Mutating a minibinder against a Bacillota cyclase family protein

The target is a cyclase family protein from Bacillota, possibly a single domain of it: MLIDLTLKMSKSDFITDDPSRKLGHFGTHCDVMNKEFLLENIKRVGKIIDISNIKDREVNITDINIEIEKNDFVIFKTDHLKINGYGAKEYQIKSAELSDSVIDFLIKKKVSLIGVDAPGLQKASKHGEVDQLCADHNIFVIENLCNIDTLYEKVKNNSFTVYCFPLNLLDSTGLSCRVIAEF

The starting binder is: MKDVEDLDEEDAKYILQYYADELGFYNFDKDASLEELREEIIELFKDDPEEYEAVKEKGLKKK

Predicted starting complex, target first:
């Protein structure tokens, strides 16, 4: 069974008279920063951690209730995209709030990719720093994932296969990507 | 967020531009009046004044 985790974008979403808008940071995308997305990252074991019920606090290591392994594609399910919609102002302010200790834990585990159905892993003031910290360890953040609630209902705490196919763009810190789960 | 009404147009734009740069899909009206720019900042950060101060510091640092 295949589930598309990629936000559907219209042609007009890419047409802008503002050249400061970043190519590759629209929709479902991979924040490679100054690094290269390696072909070995295309197919990974996926894990989902449901954090959608965590409110008014950061996500801590104790909220991770499944085994995390090297090279995993670890997805944190927030439900923010589902509830608010990509273009809504309410979505723009809804990052995941992973604690620094969770970030350090994932780095220590040497995961391959970290995914969220939210604008980022941490609030805007920390967003670029956490993406760069992960990229410095060859871990890339995948933002604005879709259908994570549907996938979670199918797999729960079981692992699955995740495919991530970024565009092969030069000189971009973000790569629009197609993300597909198989279970 | 007690200093938003003291922001000039340049400072307000640097703050909003930092937020737009970090999110990629966020954008604001660069031709908006100063009062409209201040109102946008309030709407973004009214529930998180600590985040406002952090974004302000980083945005103004790029001046």
């Amino acid at each position: 069974m295949l589930i598309d985790l990629t936000l559907k974008m219209s042609k007009s979403d890419f047409i802008t008279d503002d050249p400061s808008r970043k190519l590759g940071h629209f929709g479902t995308h991979c924040d490679v920063m100054n690094k290269e997305f390696l072909l070995e990252n295309i197919k990974r074991v996926g894990k989902i951690i449901d954090i959608s019920n965590i409110k008014d606090r950061e996500v801590n290591i104790t909220d991770i209730n499944i085994e995390i392994e090297k090279n995993d594609f670890v997805i944190f399910k927030t439900d923010h995209l589902k509830i608010n919609g990509y273009g809504a102002k309410e979505y723009q302010i809804k990052s995941a709030e992973l604690s620094d200790s969770v970030i350090d834990f994932l780095i220590k585990k040497k995961v391959s990719l970290i995914g969220v159905d939210a604008p980022g892993l941490q609030k805007a003031s920390k967003h670029g720093e956490v993406d760069q910290l992960c990229a410095d360890h060859n871990i890339f953040v995948i933002e604005n994932l879709c259908n994570i609630d549907t996938l979670y209902e199918k797999v729960k705490n079981n692992s699955f296969t995740v495919y991530c196919f970024p565009l092969n763009l030069l000189d971009s810190t973000g790569l629009s990507c197609r993300v597909i789960a198989e279970f | 967020m007690k200093d938003v009404e003291d922001l000039d147009e340049e400072d307000a734009k640097y703050i909003l531009q930092y937020y737009a740069d970090e999110l990629g899909f966020y954008n604001f009206d660069k031709d908006a009046s100063l009062e409209e720019l201040r109102e946008e900042i309030i709407e973004l950060f009214k529930d998180d004044p600590e985040e406002y101060e952090a974004v302000k510091e980083k945005g103004l640092k790029k001046k």

All structures and binding changes here are computed by a model, and none is measured.

What do E22Q and L23Q do to the starting binder, whose Glu22 hydrogen-bonds to the backbone of target Gly128 and whose Leu23 rests against target Gln92?

Prediction: The calculation strongly favors this candidate, which becomes the reference. Gln22 keeps the Gly128 bond and adds contacts with target Ala124 and His127. Gln23 hydrogen-bonds to target Lys22, His127 and the Gln92 backbone, and lies against Ala124. Neutral amides, which both donate and accept hydrogen bonds, probably suit this polar patch.

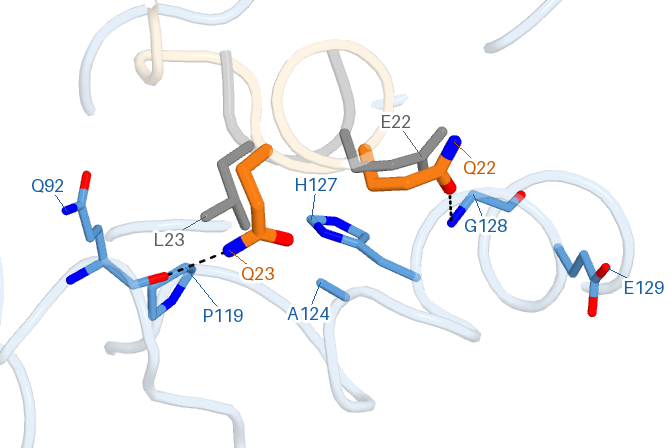
E22Q and L23Q near target Gln92, Ala124, His127 and Gly128, with old side chains gray, new ones orange and target residues blue. The close-ups each come from a single predicted structure, whose polar contacts are dashed; some don't hold up in repeat predictions, and the text doesn't count them.

How does Y18Q with F25V fare? Binder Tyr18 bonds to the backbone of target Ser125, and binder Phe25 sits against target Phe26, Tyr86 and Gln92.

Prediction: Predicted binding is far weaker, and the model finds no reliable placement for the binder. Losing either ring could be responsible.

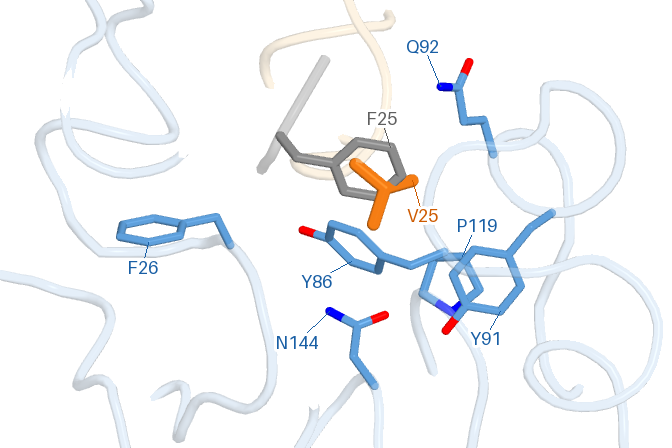
F25V beside target Phe26, Tyr86 and Gln92.

What about Q22Y and V55Y? Binder Gln22 contacts target Ala124, His127 and Gly128, while binder Val55 leans on target Ser125.

Prediction: The pair is heavily disfavored by the calculation. The complex is too uncertain to read contacts from, though tyrosine may be too bulky at either site.

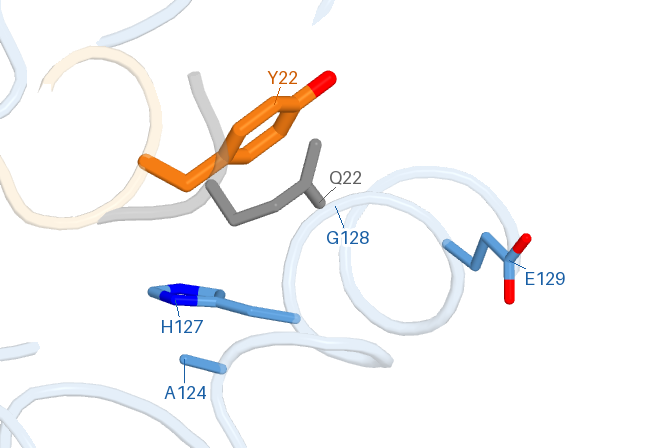
Q22Y beside target Ala124, His127 and Gly128.

Suppose the mutations are G24Y and V55F. Binder Gly24, in a loop, bonds through its backbone to target Lys22, and Val55 meets target Ser125. What follows?

Prediction: The predicted effect is large and negative. Tyr24 keeps its bond and reaches target His25, while Phe55 covers target Ala124 and Ser125. Elsewhere, binder Phe25 and Asn27 gain contacts, but Tyr18, Ala20 and Gln22 lose some, suggesting that the rings shift the binder.

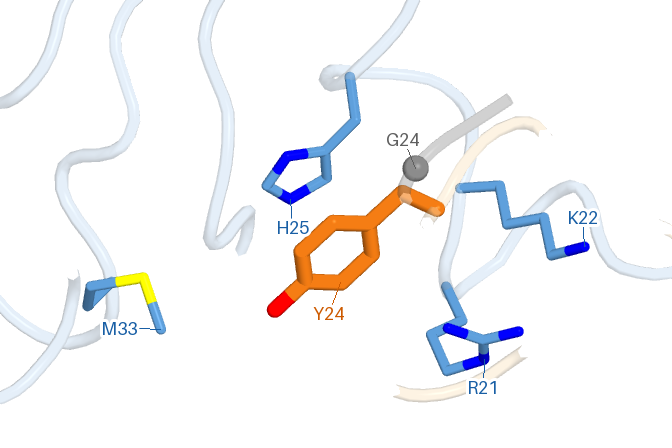
G24Y near target Arg21, Lys22 and His25.

What comes of Q17K, Q23S and G24F together? Binder Gln17 grazes target Arg21, Gln23 contacts target Lys22, Gln92, Ala124 and His127, and Gly24 bonds to target Lys22.

Prediction: This candidate is predicted to bind much worse. Lys17 has no lasting contact, and Ser23 only brushes Ala124 and His127. Phe24 bonds to target Ser20 and lies against His25, His127 and Gly128. Binder Ala20 and Tyr26 lose their bonds to target Lys22, and binder Asp21 its salt bridge to Arg21. Serine is probably too short to replace glutamine, and the ring may displace the loop.

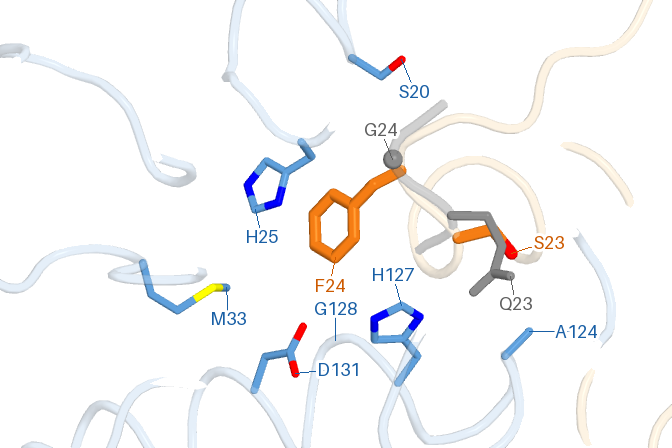
G24F and Q23S near target Ser20, His25, Ala124 and His127.

What is the effect of E43Y and K58Y? Binder Glu43 lies against target Lys89, and binder Lys58 bonds to the target's Ser125 backbone and forms a salt bridge with its Glu129.

Prediction: Predicted binding is weaker. Tyr43 still meets Lys89, but Tyr58 hardly reaches Ser125. The lost hydrogen bond and charge pair at position 58 are a likely cost.

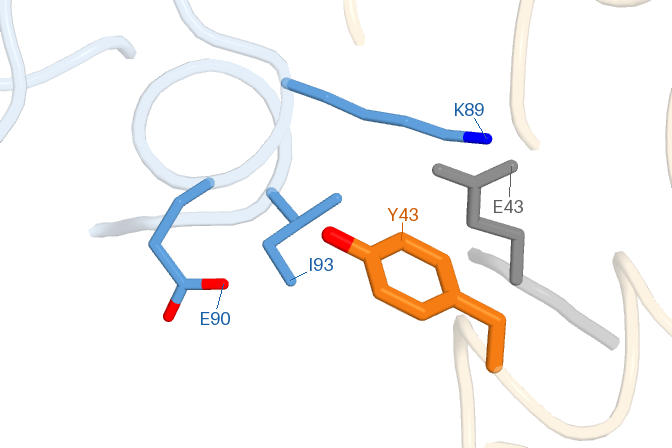
E43Y beside target Lys89, Glu90 and Ile93.

How do A20E, Q22W and G24D compare with the reference? There, binder Ala20 and Gly24 bond through their backbones to target Lys22, and Gln22 contacts target Ala124, His127 and Gly128.

Prediction: The calculation strongly disfavors them. Glu20 only skims Lys22, and Trp22 loses the Ala124 contact and the Gly128 bond. Asp24 hydrogen-bonds to target His25 and His29, but sits close to target Asp31 and Glu143, where repulsion between like charges may outweigh that gain.

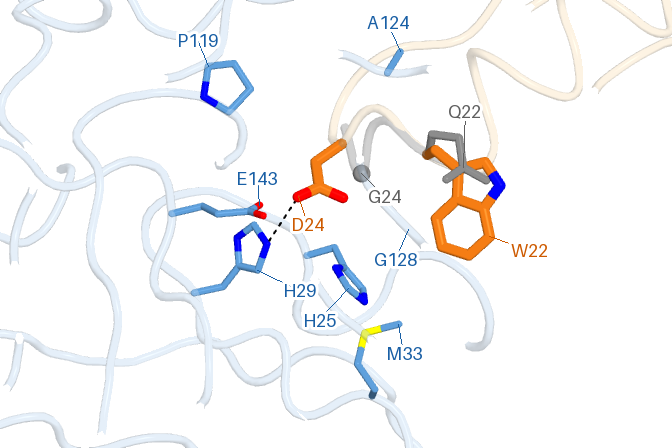
Q22W and G24D near target His25, His29, Gly128 and Glu143.

And G24Q with A54T, where binder Gly24 bonds to target Lys22 and binder Ala54 lightly touches target Ser125?

Prediction: The predicted effect is negative. Gln24 trades the Lys22 bond for one to target His25, and Thr54 sits more snugly on Ser125. Every replacement of Gly24 so far belongs to a candidate that fares worse, so the loop may need glycine's small size or flexibility.

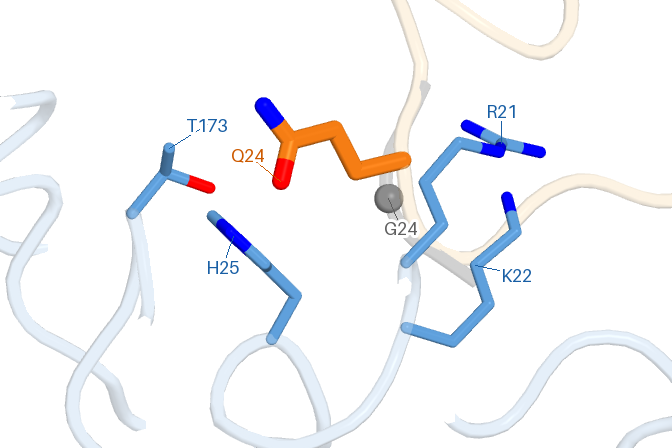
G24Q near target Arg21, Lys22 and His25.

What happens with Y18F and F25A? Binder Tyr18 bonds to the target's Ser125 backbone, and Phe25 rests on target Phe26, Tyr86 and Gln92.

Prediction: The candidate is predicted to bind better and takes over as the reference. Phe18 only grazes target Ala124 and Ser125. Ala25 stays against Tyr86 and Gln92 and adds a backbone bond to Gln92, while binder Gln23 gains a bond to the backbone of target Lys94. A smaller residue may let the loop settle closer. The earlier Y18Q and F25V result could then reflect the missing ring at 18 or valine's branched shape.

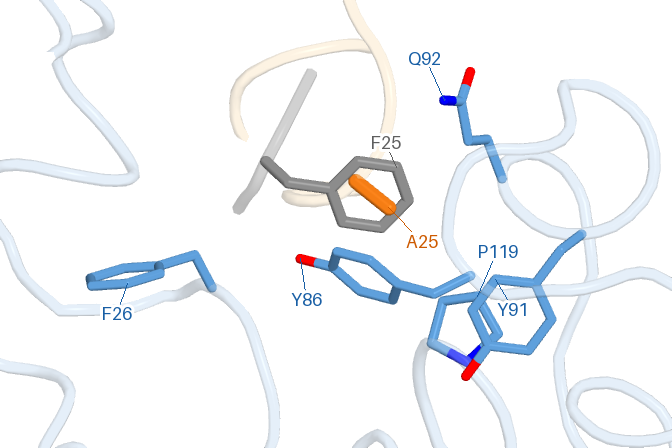
F25A beside target Phe26, Tyr86 and Gln92.

What do Y19F, Y26S and L44I bring? Binder Tyr19 lies on target Ala124, Tyr26 lies on target Gln92, and Leu44 brushes target Lys89 and Ile93.

Prediction: Predicted binding is stronger, and this becomes the reference. Phe19 meets target Ile93 as well as Ala124, while Ser26 and Ile44 touch the target only faintly. Binder Gly24 gains a backbone bond to target Arg21, though Ala25 loses its Tyr86 contact and Gln92 bond. A ring without a hydroxyl plausibly suits nonpolar Ile93 and Ala124, but the three mutations cannot be separated.

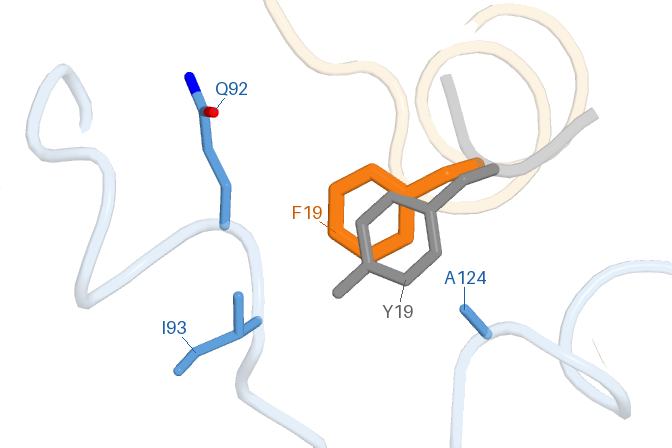
Y19F beside target Gln92, Ile93 and Ala124.

How does the binder respond to F18R and Q22F? Its Phe18 skims target Ala124 and Ser125, and its Gln22 contacts target Ala124, His127 and Gly128.

Prediction: It is predicted to bind far worse. Arg18 finds no stable partner. Phe22 lies on Ala124 and Ser125 and keeps the backbone bond to His127, but cannot bond to Gly128. As with tyrosine and tryptophan, a ring seems a poor substitute for the amide.

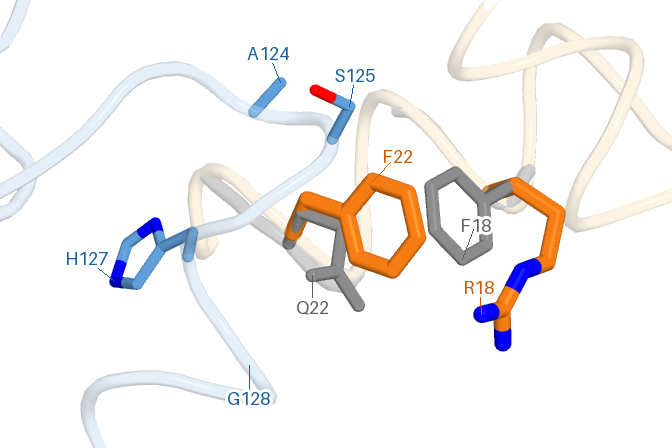
Q22F and F18R near target Ala124, Ser125, His127 and Gly128.

What about E40Q and E51Q? Binder Glu40 forms a salt bridge with target Lys89, while Glu51 lies against target Lys123 and hydrogen-bonds to Ala124 and Ser125.

Prediction: The calculation disfavors this by a wide margin and yields no trustworthy complex. Glutamine has nearly the shape of glutamate, so the lost negative charges near the target's lysines are the likely cause.

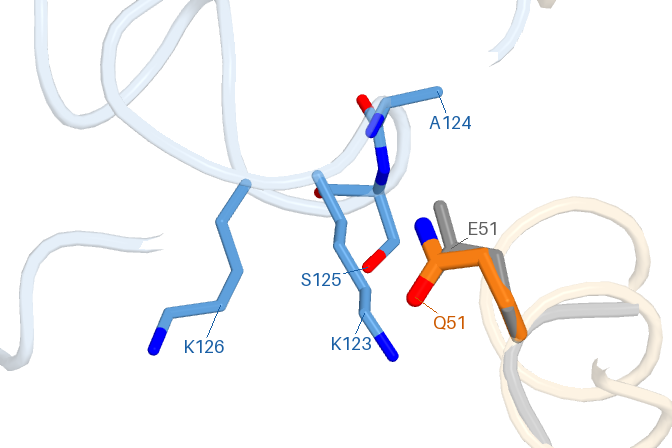
E51Q, overlaid on the reference pose, near target Lys123, Ala124 and Ser125.

What results from F18V and K58R, given that binder Phe18 brushes target Ala124 and Ser125, and Lys58 bonds to target Ser125 and Glu129?

Prediction: The predicted effect is strongly negative, and the binder's position is uncertain. Arginine keeps the charge, so its different shape may matter. Alternatively, the ring at 18 may support the binder's own fold.

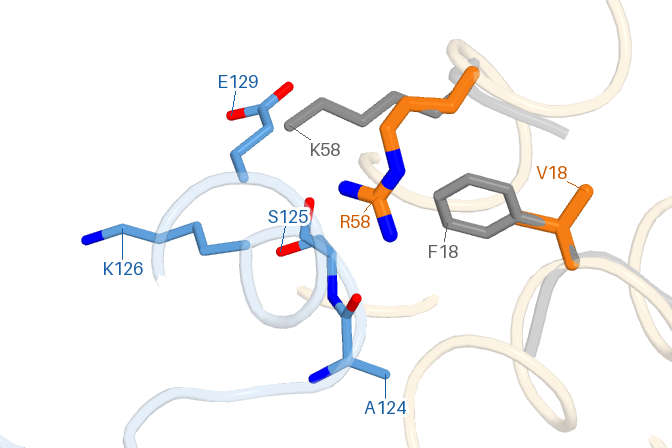
K58R and F18V, overlaid on the reference pose, near target Ala124, Ser125 and Glu129.

Where do S26Q, E40Y and E51L lead? Binder Ser26 grazes target Asp18, Arg21 and Gln92, Glu40 pairs with target Lys89, and Glu51 holds the target's Lys123 to Ser125 stretch.

Prediction: Much weaker binding is predicted, with no dependable docking. The same two acids are removed as before, which again suggests that at least one matters, though Gln26 may contribute.

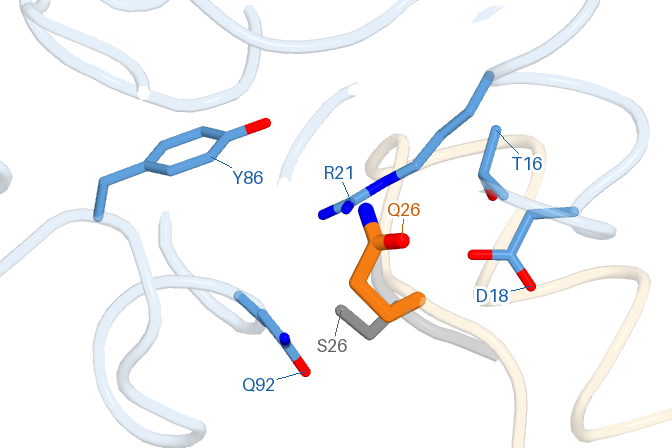
S26Q, overlaid on the reference pose, near target Asp18, Arg21 and Gln92.

How do I44E and K58H fare? Binder Ile44 just reaches target Ile93, and Lys58 bonds to target Ser125 and Glu129.

Prediction: They are strongly disfavored by the calculation, which settles on no clear arrangement. Histidine is shorter than lysine and mostly uncharged, so it probably cannot keep the salt bridge. Glu44 also puts a charge at a previously nonpolar site.

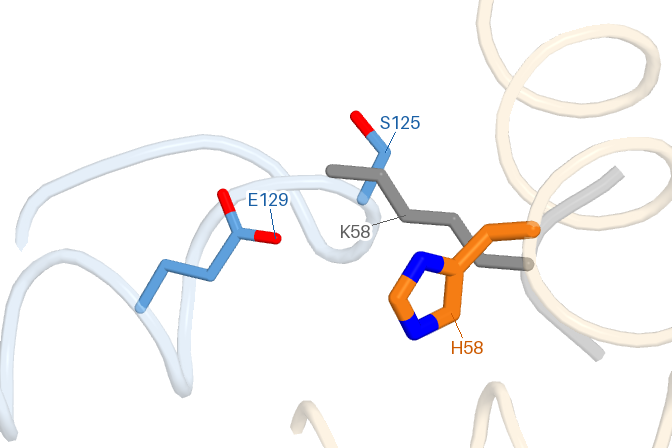
K58H, overlaid on the reference pose, near target Ser125 and Glu129.

What do N27S and A54Q do, where binder Asn27 rests on and hydrogen-bonds to target Asp18, and Ala54 lightly touches target Ser125?

Prediction: Predicted binding is essentially unchanged, and the reference stays. Ser27 keeps the hydrogen bonding to Asp18, and Gln54 remains at the fringe of Ser125, which probably explains the small effect.

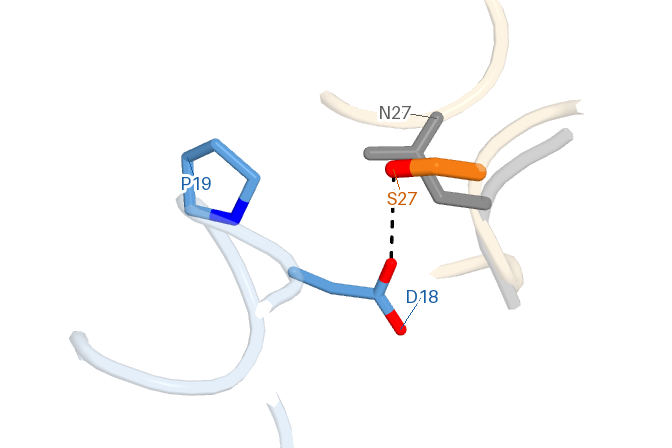
N27S beside target Asp18 and Pro19.

The best design carries E22Q, L23Q, Y18F, F25A, Y19F, Y26S and L44I. It has a confidently modelled interface and is predicted to bind far better than the start: MKDVEDLDEEDAKYILQFFADQQGASNFDKDASLEELREEIIEIFKDDPEEYEAVKEKGLKKK

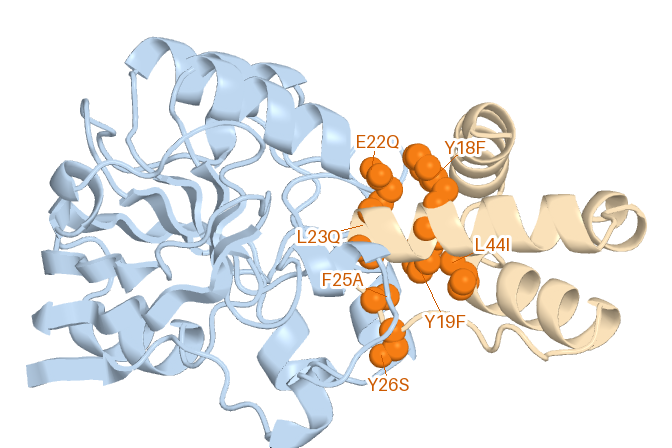
The whole final complex, with the target pale blue, the binder pale orange and the side chains that differ from the start as orange spheres.

What does this target want from a binder? Mutations always came in groups, so preferences at single positions are inferred. The predictions favor glutamines at binder positions 22 and 23, hydrogen-bonding to target Gln92, Lys94, His127 and Gly128. Beside them they favor a ring at 18, a nonpolar ring at 19 against target Ile93 and Ala124, and a loop of small residues: Gly24, Ala25 and Ser26. Either asparagine or serine at 27 can bond to target Asp18.

The favored design also matches charges, with binder Glu40 at target Lys89, Asp48 and Glu51 near target Lys123, and Lys58 at target Glu129. Binder Glu51 and a compact Val55 hold target Ser125. The predictions argue against rings at 22 or 55, any side chain at 24 (including an acid near target Asp31 and Glu143), shortening Gln23, replacing Lys58, and removing the charges at 40 and 51 together.